Engineer: The target is a putative nuclear transport factor 2 domain protein from Eurotiomycetes, an orthologue of AFUA_4G07835.

Target sequence: MAPTEDAYAKVSTEAATEFVQSFYPALQSNRATIASFYSSPPSTIVFNGNPVADGNAVQEIFVSQMPPTHYEVQSFDCQIINKQYPTATIGRQIDPRKDISILVVVSGYVRFGESRDLPQRGFSETFVLVPNPSSEGGKGKRRRDWLIQTQNFRLVV

Starting minibinder sequence: GERYYYDPSAEADPDVPGSVLQVINLKPTRDPLFFAFRLEAHGLLRQFVREAQAAAPGESGETDAEIFARYLRRMRDLMQRYEELRNQ

Folding the sequences together gives this model.
């Protein structure tokens, strides 16, 4: 049997990569889909210290208030955690698709506005991703496998 | 200017054997202050994993939830400190 550590590393890397590669483009150019990245309440969402109620509220902010925004993701860290935090229970045999959560820390730059003369700001954000209970649609529709339960975004430099 | 690219795989943490922590680097930064932030942020994440692995279930010490909450506070404080440093 392959080591449990290898399986967890693969799950977390695949999930984090897929999430990062789809979420930031949605913030930039497909804002009507933003809410679909978030789990049902309860969730914890904070932007620069300001709490936001849920994924629908995040989407409304981007659709109605946020200027065109350009992200450059430079790196991300990921670590398996269980649904109850923290990673102390990962050593148990757990079905990765149903019993775990993934901590993702993203760092990069963001520019608010279209002009390349506008300043880029360094940002970092922490996500907790949880499994989507409706992972596959009945008529061939594909649902996201992982949803945001926790997000804490901050401009840092 | 110089470009900074952090590869933590070269700095294995002997206190977190069998860690599943993964780092994916996509692009370097040219900002030495932001690079320093990313090094410290990774250190906080390693500290969280170390503390979580050392905690004994059901003991009188910290719960797993308390350990995670401390990590989030440390990360928030770190982010605020670097924002302040940039504004000086």
């Amino acid at each position: 049997m392959a080591p449990t550590e290898d399986a967890y590393a693969k799950v977390s890397t695949e999930a984090a990569t897929e999430f990062v590669q789809s979420f930031y483009p949605a913030l930039q150019s497909n804002r009507a889909t933003i809410a679909s990245f978030y789990s049902s309440p309860p969730s914890t969402i904070v932007f620069n210290g300001n709490p936001v109620a849920d994924g629908n509220a995040v989407q409304e902010i981007f659709v109605s208030q946020m200027p065109p925004t350009h992200y450059e993701v430079q790196s991300f860290d990921c670590q398996i955690i269980n649904k109850q935090y923290p990673t102390a229970t990962i050593g148990r045999q757990i079905d990765p698709r149903k019993d775990i959560s993934i901590l993702v820390v993203v760092s990069g730059y963001v520019r608010f506005g279209e002009s390349r003369d506008l300043p880029q700001r360094g940002f970092s954000e922490t996500f907790v991703l949880v499994p989507n209970p409706s992972s596959e649609g009945g008529k061939g529709k594909r649902r996201r496998d992982w949803l945001i339960q926790t997000q804490n975004f901050r401009l840092v430099v | 200017g110089e470009r900074y690219y952090y590869d933590p795989s070269a700095e294995a943490d002997p206190d977190v054997p069998g860690s599943v922590l993964q780092v994916i680097n996509l692009k370097p930064t040219r900002d030495p202050l932001f690079f320093a932030f990313r090094l410290e942020a990774h250190g906080l994440l390693r500290q969280f994993v170390r503390e979580a692995q050392a905690a004994a279930p059901g003991e009188s010490g910290e719960t797993d939830a308390e350990i995670f909450a401390r990590y989030l506070r440390r990360m928030r404080d770190l982010m605020q400190r670097y924002e302040e440093l940039r504004n000086q």

Analyst: Every structure and outcome here reflects how a computational model sees the interface, and none is measured.

Engineer: What does V23→R do in the binder's strand?

Analyst: Computed binding goes up. Valine only grazes target F76 and D77, whereas arginine lies against D77 and forms a salt bridge with it. That charge pairing probably explains the gain, though binder D7 also gains a hydrogen bond and binder R86 loses one. This variant becomes the baseline.

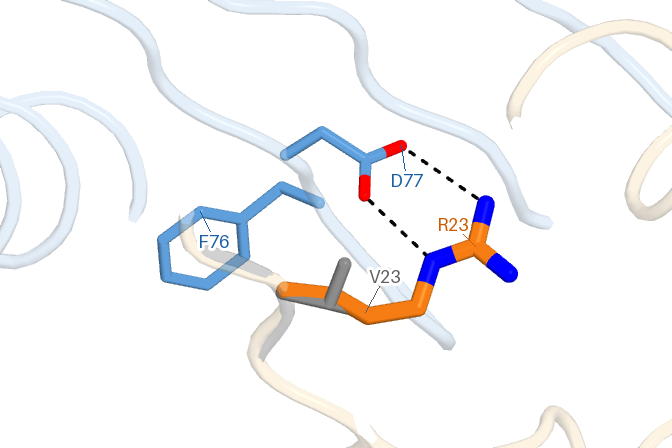
V23→R beside target F76 and D77, with the old side chain gray, the new one orange and target residues blue. Throughout, dashed lines are the polar contacts of just the one model drawn; only those that persist from model to model count as bonds in the text.

Engineer: And F37→P, in the second helix?

Analyst: Computed binding falls steeply. Phenylalanine rests on target S124 and V156, and with proline the binder has no reliable placement. Proline removes the aromatic ring and tends to disrupt helices, so either effect could be responsible. We keep F37.

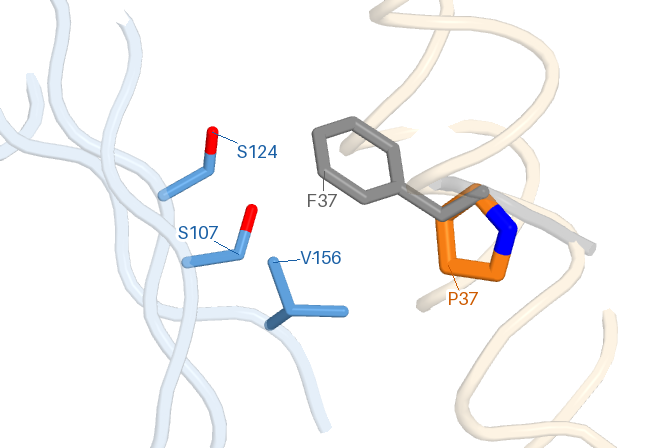
F37→P with target S107, S124 and V156.

Engineer: How does Q80→K fare in the third helix?

Analyst: Computed binding holds about level. Both side chains lie against target R154, and the added positive charge finds no partner. The baseline stays.

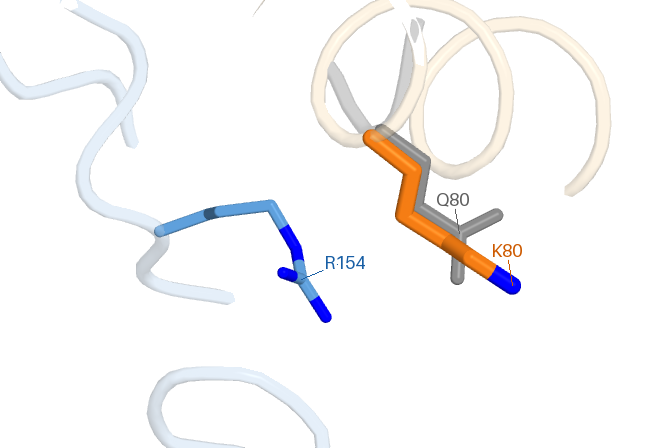
Q80→K with target R154.

Engineer: What about L26→P, in the loop after the strand?

Analyst: It sends computed binding far down. Leucine nestles against target V73, Q74 and F76, and its backbone hydrogen-bonds to that of Q74. The proline variant cannot be placed with confidence. Proline lacks an amide hydrogen and restricts the backbone, so it may spoil both pairing and packing. L26 remains.

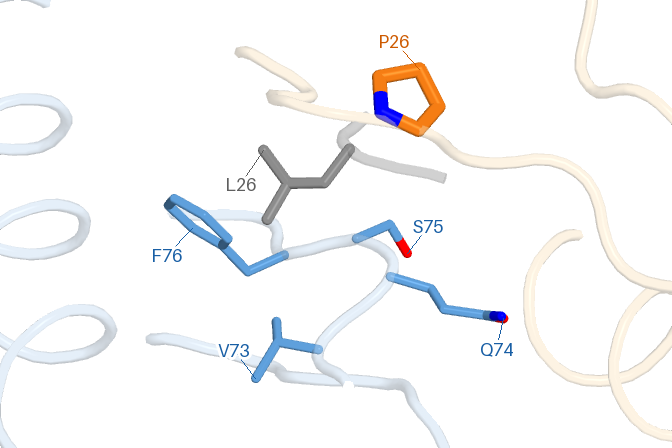
L26→P, overlaid on the baseline's pose, with target V73, Q74, S75 and F76.

Engineer: What happens with F48→L in the second helix?

Analyst: Computed binding goes down. Phenylalanine covers target I81 and L103, while leucine merely brushes Y85 and L103. Leucine is hydrophobic too, but seems too small to fill this patch, so we keep F48.

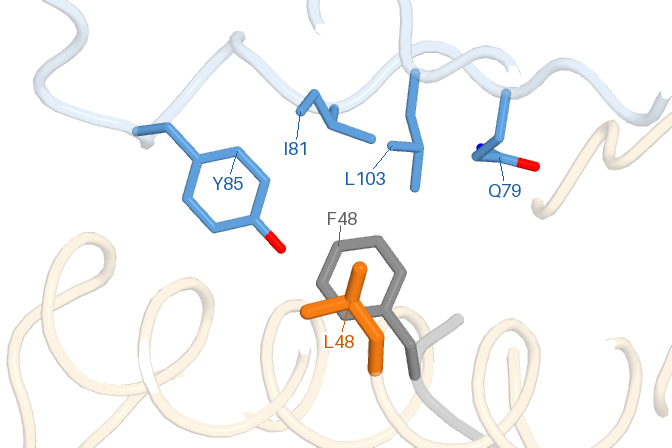
F48→L with target Q79, I81, Y85 and L103.

Engineer: And V20→M, in the loop before the strand?

Analyst: There is little change in computed binding. Valine touches target E5, Y8, A9 and I80, and methionine retains only E5 and Y8. A longer nonpolar side chain appears to offer no advantage, and the baseline stands.

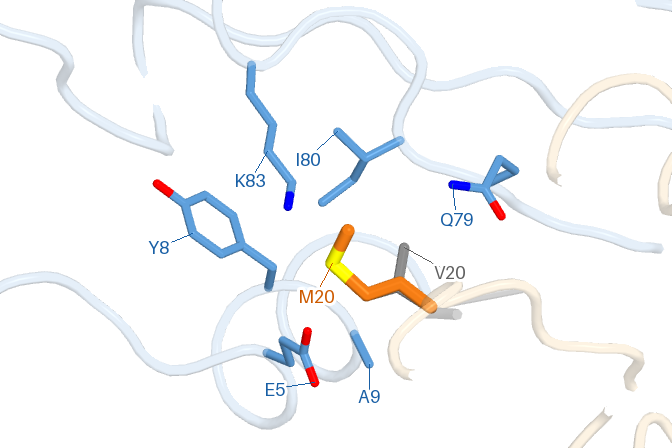
V20→M with target E5, Y8, A9, Q79, I80 and K83.

Engineer: What about V20→S?

Analyst: Computed binding rises. Serine keeps valine's packing against target Y8, A9 and I80, and adds hydrogen bonds to Q79 and the backbone of I80. Its own backbone also bonds to target E5. The hydroxyl probably satisfies polar groups that neither valine nor methionine can. The baseline now carries V20→S/V23→R.

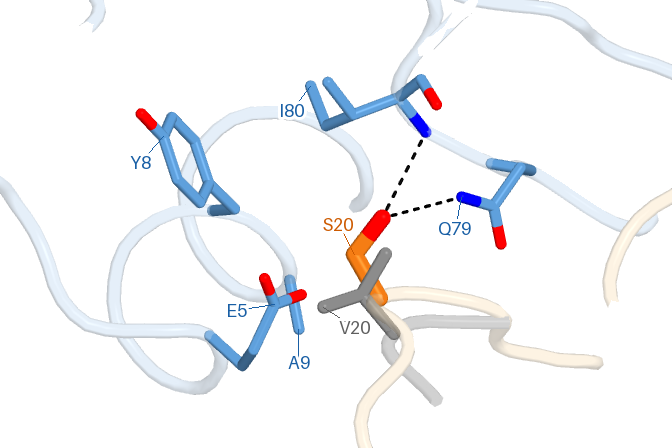
V20→S with target E5, Y8, A9, Q79 and I80.

Engineer: How does V49→Y compare, in the second helix?

Analyst: The result is a large drop in computed binding. Valine sits against target Q79, but tyrosine only skims E5 and Q79. Binder S20 and L21 both lose their hydrogen bonds to Q79, suggesting that the bulky ring unsettles their loop. New packing from binder L45 onto target L103 and V105 evidently cannot compensate. V49 stays.

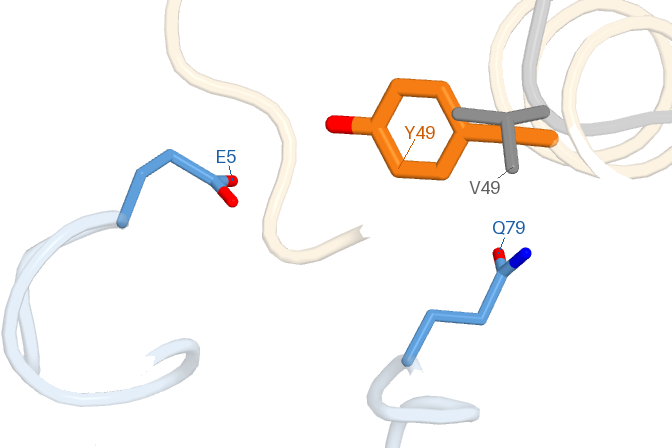
V49→Y with target E5 and Q79.

Engineer: What does M75→S do in the third helix?

Analyst: Computed binding hardly moves. Methionine has only glancing contact with target V105, S124 and T126, and serine with T126 alone, so there is probably little to lose. Binder N25 gains a hydrogen bond to target S75, but the edit is not carried forward.

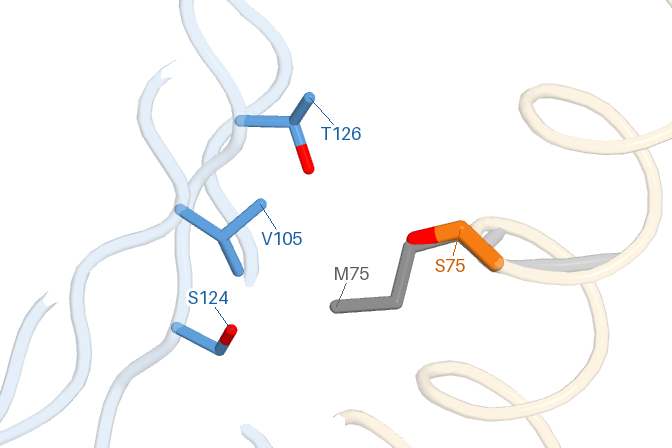
M75→S with target V105, S124 and T126.

Engineer: And N25→E, in the strand?

Analyst: It leaves computed binding about where it is. Both residues make only faint contact with target Q74 and S75. Elsewhere, binder F68 gains packing against target Y85, while binder K27 and P28 lose contacts with target E72 and Q74, respectively. The baseline is unchanged.

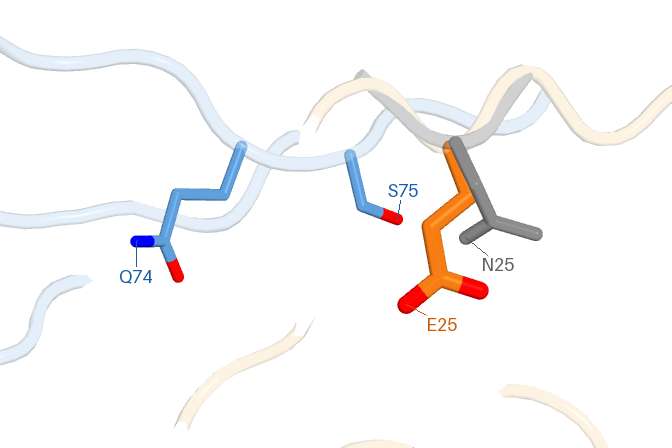
N25→E with target Q74 and S75.

Engineer: Back in the second helix, what about F48→I?

Analyst: Computed binding drops sharply. In this baseline, phenylalanine reaches target I81, Y85 and L103, whereas isoleucine makes no consistent contact. Binder D64 also loses its packing against Y85. Together with the leucine variant, this suggests that the patch needs the ring's reach and breadth. F48 stays.

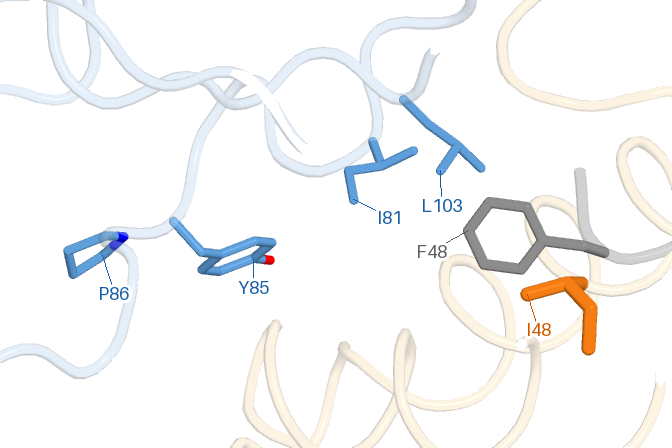
F48→I with target I81, Y85, P86 and L103.

Engineer: What comes of R38→Y in the same helix?

Analyst: Computed binding goes down a long way. Arginine lies along target Q74 and hydrogen-bonds to it, while tyrosine leans on S75 instead. A rigid ring probably cannot reproduce the bond made by a long, flexible donor. We keep R38.

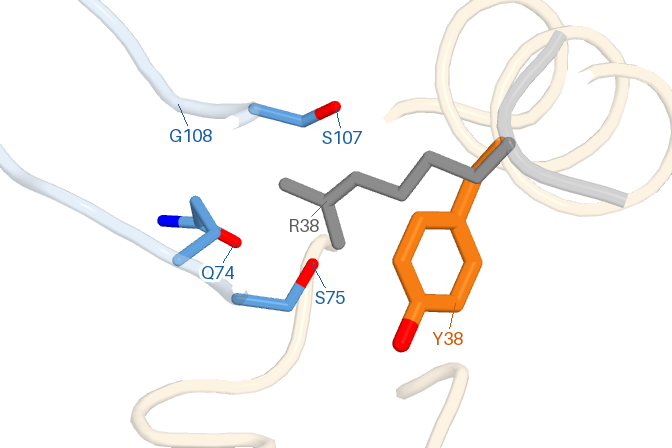
R38→Y with target Q74, S75, S107 and G108.

Engineer: And A65→D, in the third helix?

Analyst: Computed binding is essentially steady. Alanine scarcely reaches target Y85, and aspartate has no stable partner on the target. The position looks peripheral, and the baseline keeps alanine.

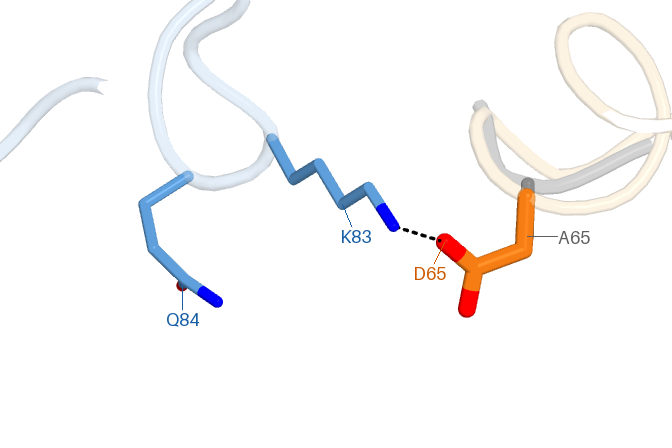
A65→D with target K83 and Q84.

Engineer: What does R76→D do, further along that helix?

Analyst: It raises computed binding. Arginine only brushes target N152, whereas aspartate hydrogen-bonds to N152 and forms a salt bridge with target R154. A negative charge plausibly suits that basic neighbour better than a positive one. The gain comes despite some lost contacts, including binder E83's own salt bridge to R154. This edit joins the baseline.

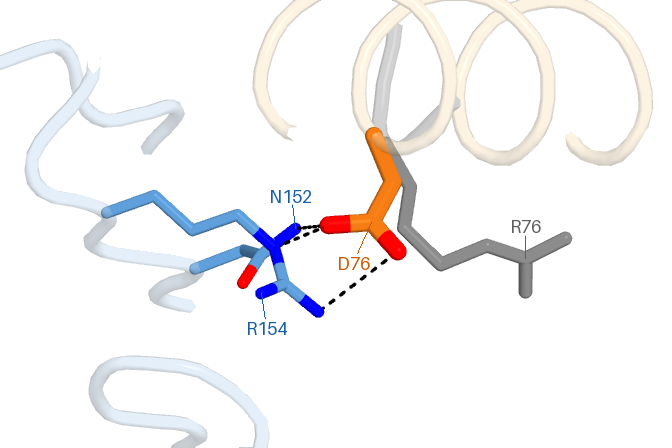
R76→D with target N152 and R154.

Engineer: How about N25→S in the strand?

Analyst: Computed binding stays much the same. In this baseline, asparagine hydrogen-bonds to target S75, while serine just grazes Q74 and S75. That bond appears dispensable, which fits the tolerance for glutamate here. N25 remains.

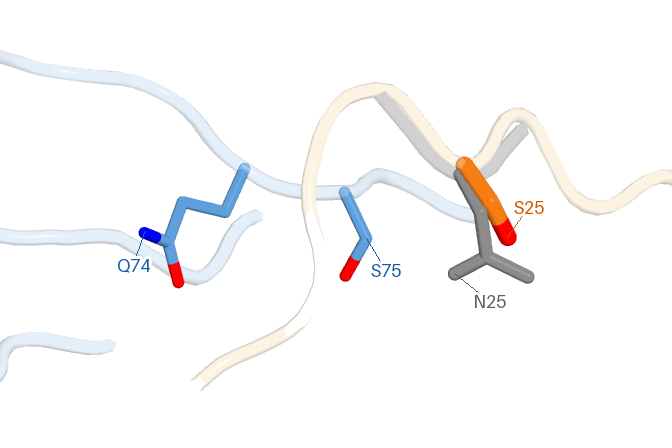
N25→S with target Q74 and S75.

Engineer: Which design ranks highest overall?

Analyst: The one carrying V20→S/V23→R/R76→D. Its computed binding is far above that of the start, and its interface is predicted with confidence.

Its sequence: GERYYYDPSAEADPDVPGSSLQRINLKPTRDPLFFAFRLEAHGLLRQFVREAQAAAPGESGETDAEIFARYLRRMDDLMQRYEELRNQ

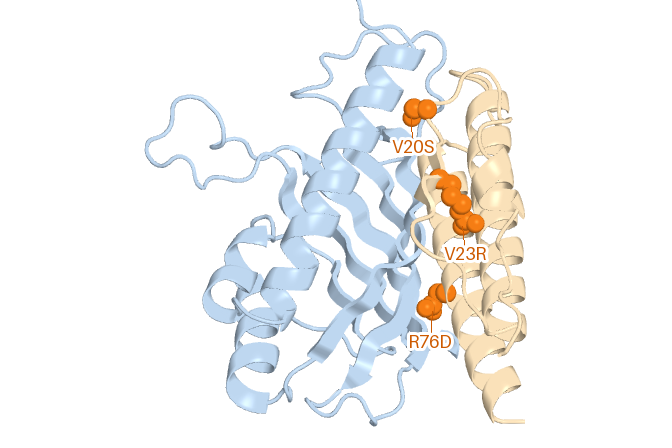
The whole final complex, with the target pale blue, the binder pale orange and the side chains of V20→S/V23→R/R76→D as orange spheres.

Engineer: What does this target want from a binder?

Analyst: The predictions favor a strand and adjoining loop that pair with the target's backbone, with binder Q22 bonding to target C78, I24 to F76, and L26 and K27 to Q74. Alongside, they favor aromatic rings presented from a helix: binder F37 over target S124 and V156, and binder F48 over target I81 and L103. Binder F34, F68 and M79 also pack broadly, though no variant tests them.

Around that core, the predictions favor matched polar side chains on the binder: a small hydroxyl at 20 for target Q79 and the I80 backbone, a positive charge at 23 for target D77, a long hydrogen-bond donor at 38 for target Q74, and a negative charge at 76 for target N152 and R154. Binder positions 25, 65, 75 and 80 tolerate the edits tried without clear benefit. To preserve computed binding, avoid proline at 26 or 37, smaller aliphatic side chains at 48, and tyrosine at 38 or 49.